Mutating a minibinder against an FeS cluster biogenesis protein

The surface covered by this binder is a short helix of the target, charged at one end and hydrophobic at the other, together with the loops and strands beside it. The target is an FeS cluster biogenesis domain-containing protein from Paenibacillus, and the binder has 78 residues.

Target sequence: MRIIFTESAAAEIRRILDRQAGGRLKLVYDAEGCGCAVSGVPTLWITDEPDRNDFIVAGDPFEMLMDRKHEVFFEENMTIDYQASGYCFVLKSSGQIYNANMRLIDKRNAVANR

Starting binder: GRPISKERLERILKKLAEYLKKGEEIIMSPAEAYIILRNFFPDPPLKDGEEKEIPTEDGYRLRFRRDGDDVIISLVEN

Modelled complex:
């Protein structure tokens, strides 16, 4: 599995990462979203530490953490784009949009300030 | 939300089978397993203590067994 970030996505992620030290990107597959989400909801996190079952997904320019069991839900080649007009990320492949309004959640702010 | 496409579902099932053939253990939450099982069974697709099988390619089936908050996925030959 490999993640390509568009220039706009990479720039926005870099801007957010630079707000404080540390942090790793993680692609999360949230199966416990609201009752209207029936296919799981991909979400992008910034986190300080890998979880036990996380592995590193090759990416350009960023490596990505992911829970190994979640890899089955994605394709071999994935793209992350950023839609500045909507202030949201897009997760897609060549044939499918996985999330057209993907959130980025900076978990460093929830924990690191303590 | 929308159910996943038939093509995407087939890819997921193939990847699951490939991991299990490599000897990888797969345990999902009921919510994670629901993403797959809802395409085959009416709600609730898998109750605590139940076991259900779904087809995959090339003479294999996937067995989903629910044990509390864990869904254990194994590969079964036809």
């Amino acid at each position: 599995m490999r993640i390509i970030f568009t220039e706009s996505a990479a720039a926005e992620i870099r801007r957010i990462l630079d707000r404080q030290a540390g942090g790793r990107l993680k692609l999360v597959y949230d199966a416990e979203g609201c009752g209207c989400a029936v296919s799981g909801v991909p979400t992008l996190w910034i986190t300080d530490e890998p979880d036990r079952n996380d592995f590193i997904v090759a990416g350009d320019p960023f490596e990505m953490l992911m829970d190994r069991k979640h890899e089955v839900f994605f394709e071999e080649n994935m793209t992350i784009d950023y839609q500045a007009s909507g202030y949201c990320f897009v997760l897609k492949s060549s044939g499918q949009i996985y999330n057209a309004n993907m959130r980025l959640i900076d978990k460093r702010n929830a924990v690191a300030n303590r | 939300g929308r159910p996943i496409s038939k093509e995407r579902l087939e890819r997921i099932l193939k990847k699951l089978a490939e991991y299990l053939k490599k000897g990888e253990e797969i345990i999902m939450s009921p919510a994670e397993a629901y993403i797959i099982l809802r395409n085959f069974f009416p709600d609730p697709p898998l109750k605590d203590g139940e076991e259900k099988e779904i087809p995959t390619e090339d003479g294999y089936r996937l067995r989903f067994r629910r044990d509390g908050d864990d869904v254990i996925i194994s590969l079964v030959e036809n």

All structures here, and all gains, losses and ties in binding, are computed rather than measured.

At the start, the binder's first helix lays I12 and L16 against target V72, flanked by polar contacts from R8, R11, K15 and Y19. I12, strand residue M28, and I35 and I36 of the second helix surround target F73. E32, also on the second helix, forms a salt bridge with target K69 and a hydrogen bond with target H70. Target residues are always labelled as such, and the others belong to the binder. Each design is made from the best one so far, called the template.

Carrying R2V, M28I, E32F and R38M, the modelled complex appears far less stable than the template. The binder cannot be placed reliably, so only the old contacts offer clues. Phenylalanine cannot reproduce the E32 salt bridge to target K69, and a branched isoleucine may meet target F73 less well than M28 does.

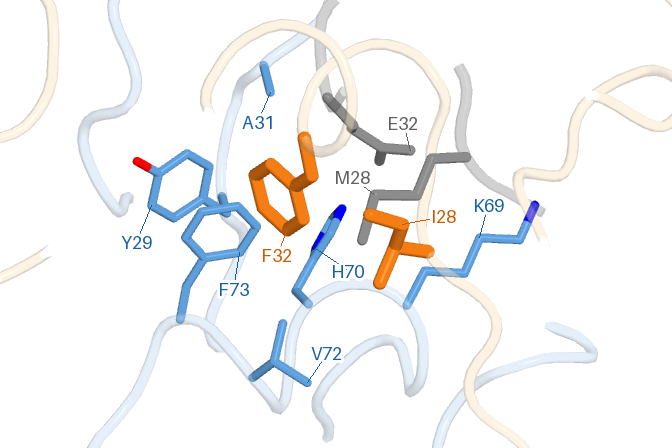
E32F and M28I near target K69, H70 and F73, with old side chains in gray, new ones in orange and target residues in blue. Only one of the repeated predictions is pictured each time, with dashes for its possible hydrogen bonds; some don't hold up in repeat predictions, and the text doesn't count them.

G1L with E32N is expected to weaken binding greatly. Again the binder's position is uncertain. G1 only grazes target V38, which makes E32N the likelier cause: asparagine can form hydrogen bonds, but it is shorter than glutamate and offers target K69 no charge.

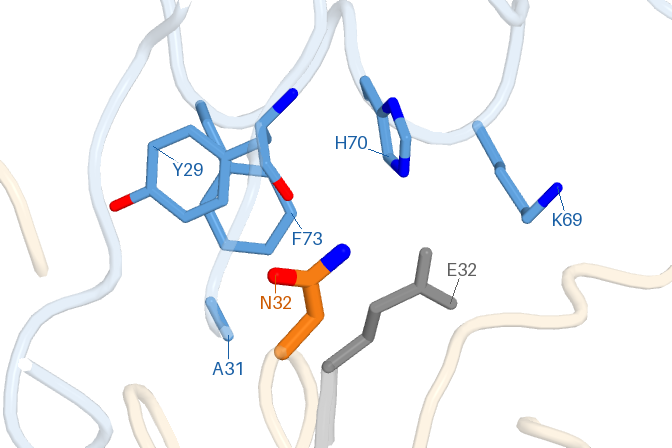
E32N beside target K69, H70 and F73.

The R8S, R11E, L16R and E24D variant loses much of its predicted affinity. The binder docks differently, with R16 against target V41, D24 paired with target K107, and positions 8 and 11 out of steady contact. Placing an acid next to target E75 and a charge against hydrophobic target V72 plausibly spoils the first helix's original fit.

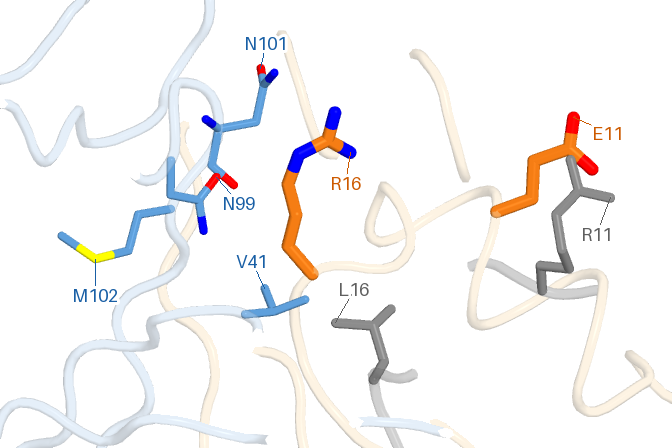
L16R and R11E near target V41, N99, N101 and M102, with the old binder overlaid on the new pose.

The binder is altered by R8L, K15Y, I36L and R38M, and its predicted grip loosens sharply. No trustworthy arrangement emerges. In the template, R8 donates hydrogen bonds to target Y29 and the backbone of target F73, and K15 to the backbone of target E71 and F74. Replacing both donors while reshaping I36 may be too much at once.

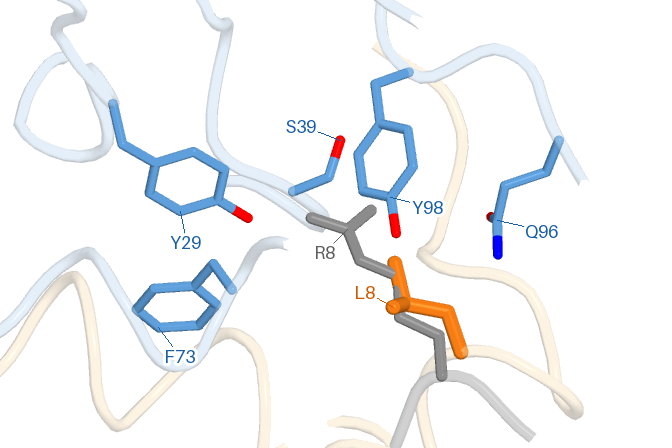
R8L among target Y29, F73, Q96 and Y98.

With I12V and L16F, the computed complex looks much less stable. Both first-helix positions still touch target V72, but the smaller V12 no longer reaches target F73. Hydrogen bonds from R8 to target Y29 and from K15 to the backbone of target E71 disappear, although E24 gains a salt bridge to target R68. Side-chain shape seems to matter here even when hydrophobicity is kept.

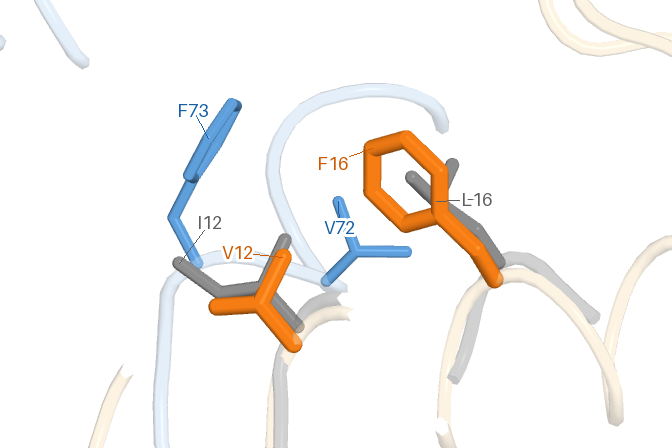
I12V and L16F with target V72 and F73.

G1S with Y19H is expected to improve binding. At the chain's tip, S1 now rests on target V38. On the first helix, H19 keeps the hydrogen bond to target E71 but leaves target V72, and K15 gains a salt bridge to target E71. The smaller ring may make room for that pairing. This design becomes the template.

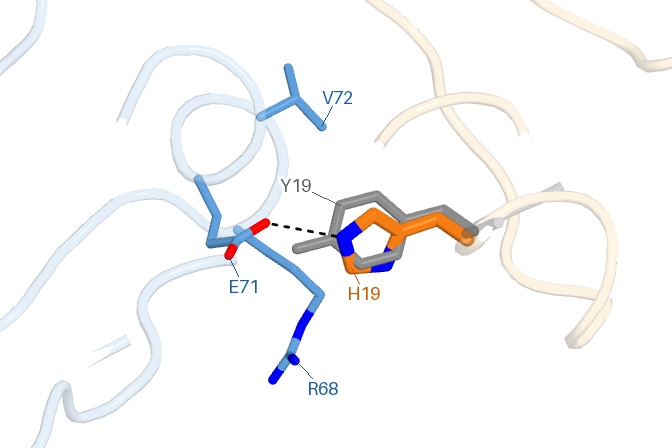
Y19H beside target R68, E71 and V72.

The R38N and D58N variant keeps about the same predicted affinity. On the second helix, N38 only brushes target V38, where arginine lies against it, and loop position 58 has no lasting target contact either way. The arginine's packing therefore seems dispensable. The template is unchanged.

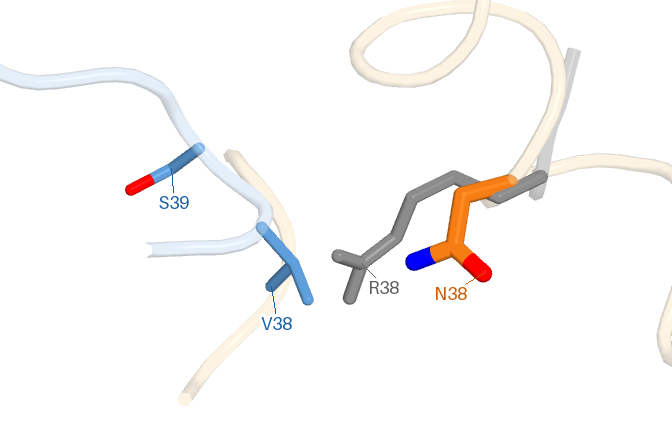
R38N next to target V38 and S39.

A31I and R38E alter the second helix, and the modelled grip loosens. I31 touches target A31 just as the alanine does, while E38 leaves target V38 and only skims target S39. Since R38N gives up similar packing without apparent cost, the contacts do not explain the drop. Bulk at 31 or negative charge at 38 could be responsible.

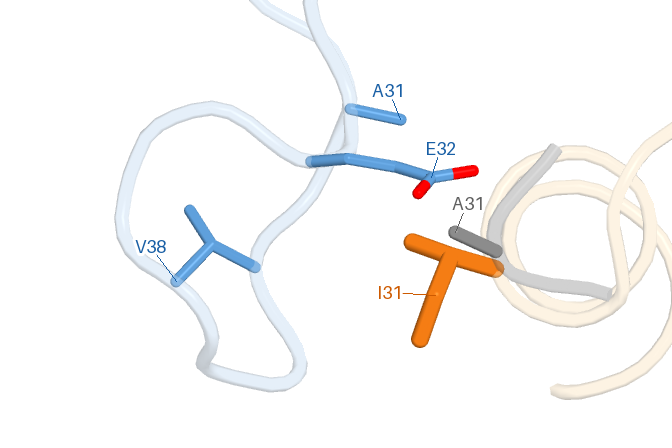
Binder mutation A31I near target A31, E32 and V38.

Carrying R8S, E32H, I35M and R38M, the complex is predicted to be less stable. H32 and M35 spread across more of the target, and H32 retains a hydrogen bond to target H70, while S8 bonds to target Q96. However, the salt bridges from E32 to target K69 and from R11 to target E75 are gone. Broader packing apparently does not make up for them.

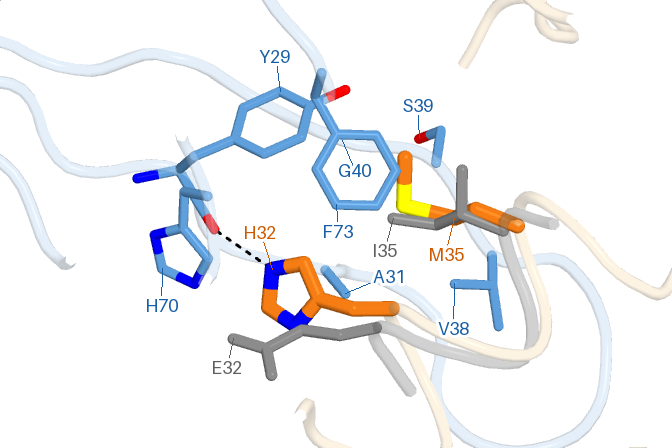
I35M and E32H among target Y29, S39, H70 and F73.

Together, I4T, A31S, E32I and I35M are expected to weaken binding severely, and no dependable pose is found. Isoleucine at 32 offers neither charge nor hydrogen bonding to target K69 and H70. That is a plausible cause, though the polar serine facing target A31 and the other mutations may contribute.

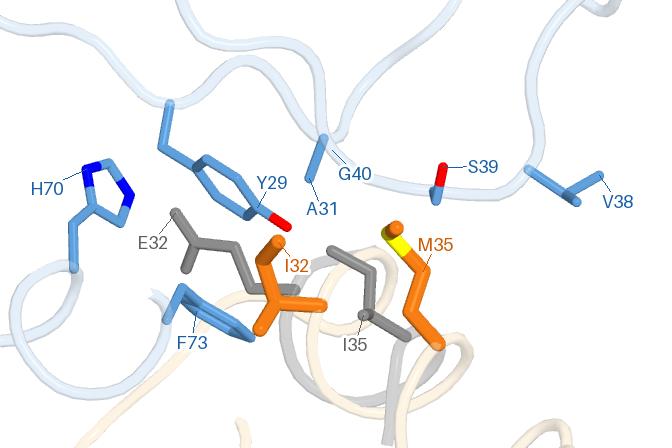
I35M and E32I near target Y29, S39, H70 and F73, with the variant overlaid on the template's pose.

The I12M and R38K variant suffers a large loss of predicted affinity. M12 holds target F73 but lets go of target V72, and K15 loses its salt bridge to target E71. K38 makes only glancing contact with target A37 and V38. Because position 38 tolerates asparagine, suspicion falls mainly on I12M.

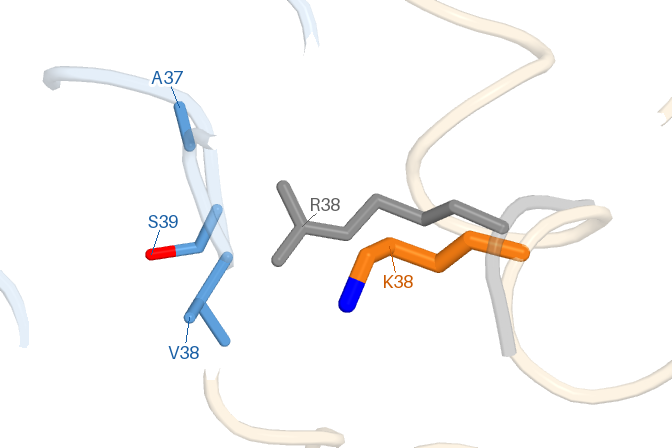
R38K beside target A37, V38 and S39.

The binder is altered by R8N and M28F, and its predicted grip tightens. N8 gives up the arginine's contacts with target Y29, F73 and Y98 and takes over from R11 in bonding to target Q96. On the strand, F28 keeps contact with target F73 and also reaches target K69, while neighbouring S29 gains a hydrogen bond to target E32. An aromatic ring should suit both the target's ring and the lysine's aliphatic stem, but neither mutation is tested alone. Both enter the template.

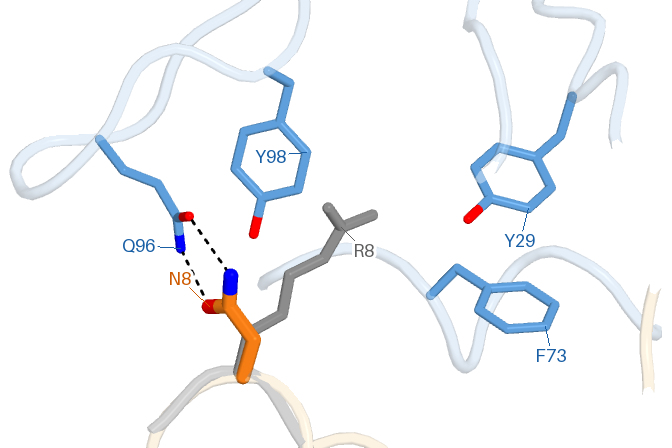
R8N among target Y29, F73, Q96 and Y98.

With I12Q and I27Y, the modelled complex appears less stable than the template. The binder shifts, Q12 bonds to the backbone of target F74, and the backbone of strand residue Y27 bonds to target K69. In exchange, position 12 leaves target F73, N8 loses target Q96, and K15 loses its bond to the backbone of target E71. A polar group seems a poor trade in this hydrophobic spot.

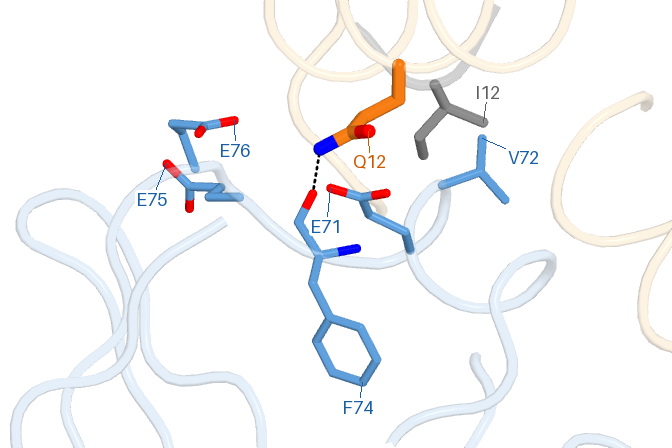
I12Q near target V72, F74 and E75, with the old binder overlaid on the new pose.

The combination of P3L, H19K, S29T and I35V is expected to strengthen binding. K19 lies along target E71 and V72 and replaces K15 in the salt bridge to target E71. Loop residue T29 keeps its hydrogen bond to target E32 and adds packing there. V35 withdraws from target Y29 and A31 but stays on target S39 and F73, and position 3 remains marginal. The added contacts at 19 and 29 may account for the gain. All four mutations are carried forward.

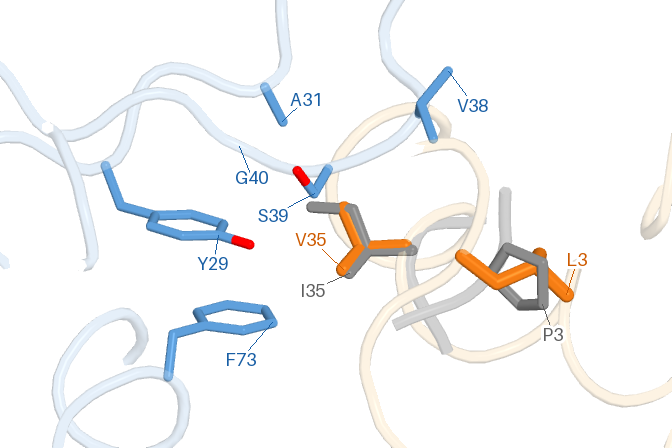
I35V and P3L near target V38, S39 and F73.

The R11Y, L16N, I27L and E32R variant loses a great deal of computed affinity and has no reliable placement. Arginine at 32 would face the like charge of target K69, and asparagine at 16 would remove hydrophobic cover from target V72. Either could be damaging, as could losing R11 beside target E75.

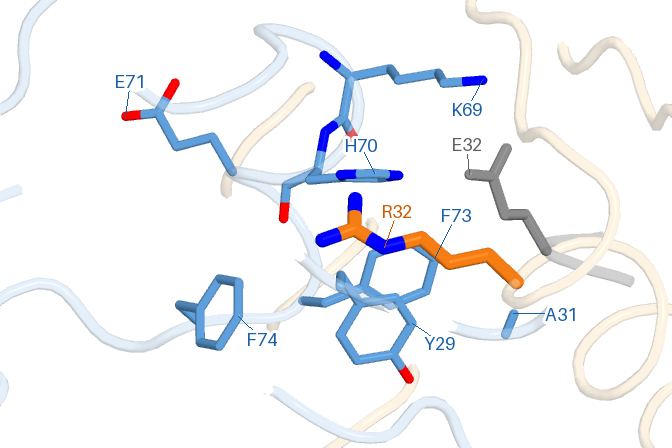
E32R near target K69, H70 and F73, with the variant overlaid on the template's pose.

L3V and T29S change two loop positions, and the predicted grip stays about as it was. V3 loses a faint contact with target V38. S29 keeps the hydrogen bond to target E32 without threonine's packing, and R38 releases the backbone of target A37. These losses appear to matter little, and the template stands.

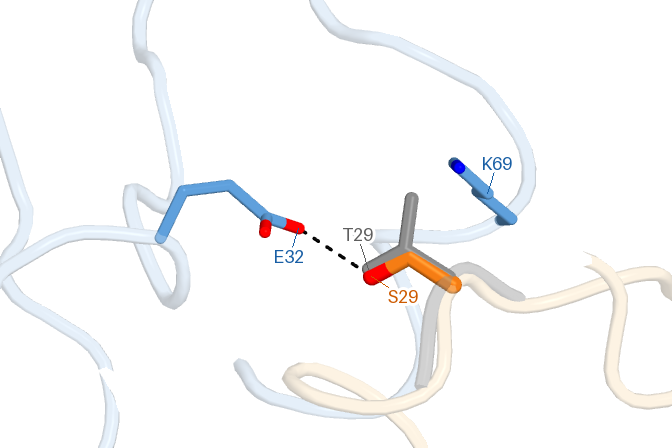
T29S beside target E32 and K69.

Carrying I4V, E32I, I36M and R38V, the computed complex appears far less stable. The binder shifts, and I32 settles on target Y29 and F73, abandoning target K69 and H70. V4 and M36 also touch target F73, but V38 disengages, and K19, F28 and T29 each lose some packing. More hydrophobic contact around that ring seems unable to replace the glutamate's polar anchoring.

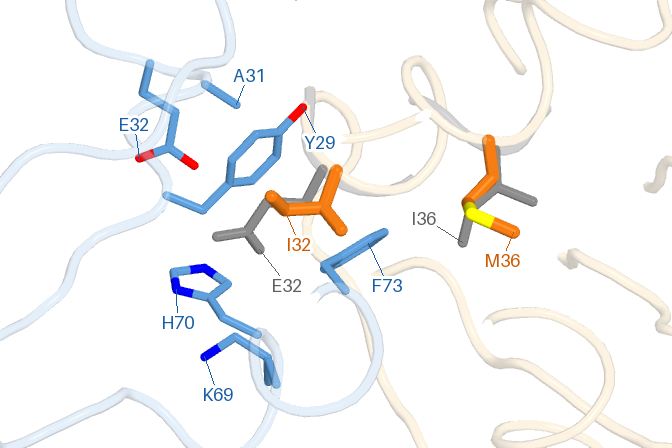
E32I and I36M among target Y29, K69, H70 and F73.

L3V with V35P is expected to weaken binding. P35 retains target S39 but loses target F73, and binder A31 comes off target E32. Proline lacks a backbone NH and may distort the second helix. As L3V also occurs in a neutral design, V35P is the probable cause.

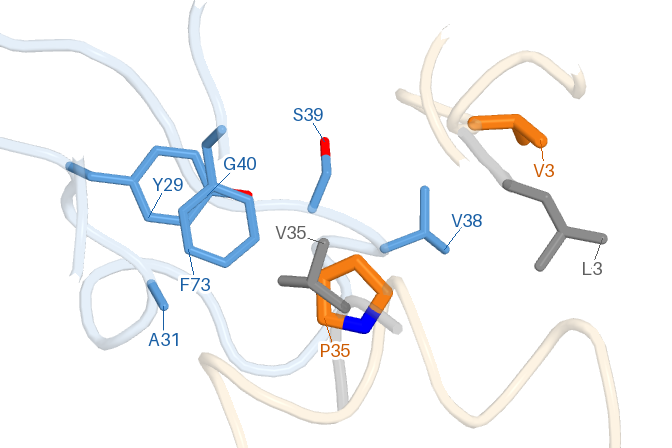
V35P and L3V near target V38, S39 and F73.

The best design is thus the template carrying G1S, P3L, R8N, Y19K, M28F, S29T and I35V. It is predicted to bind far better than the starting binder, and its interface is modelled with confidence.

Final binder: SRLISKENLERILKKLAEKLKKGEEIIFTPAEAYVILRNFFPDPPLKDGEEKEIPTEDGYRLRFRRDGDDVIISLVEN

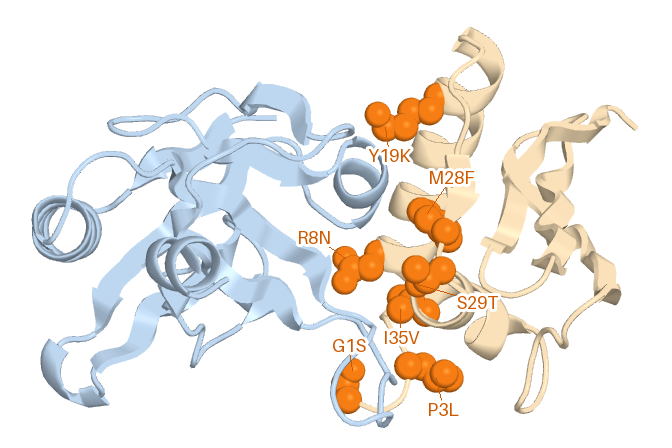
The whole final complex, with the target in pale blue, the binder in pale orange and side chains that differ from the start as orange spheres.

The predictions favor a closely fitted hydrophobic cover over target V72 and F73. Isoleucine at 12 spans both, leucine at 16 rests on the valine, and F28, V35 and I36 gather around the ring. Around this core they favor complementary polar groups, especially glutamate at 32 for target K69 and H70. Every design that replaces it fares worse, although it is never changed alone and it sits near the like charge of target E32. The rim is completed by lysine at 19 for target E71, lysine at 15 for the target backbone, a small hydroxyl side chain at 29 for target E32, and N8 and R11 for target Q96, Y98 and E75.

Positions 3 and 38 appear to allow some variation. The predictions argue against removing or reversing the charge at 32, reshaping 12 and 16 or making them polar, and putting proline at 35. These lessons are inferred from combined mutations, and they suggest that extra packing is worth little when it costs an anchoring salt bridge or disturbs the fit over target V72 and F73.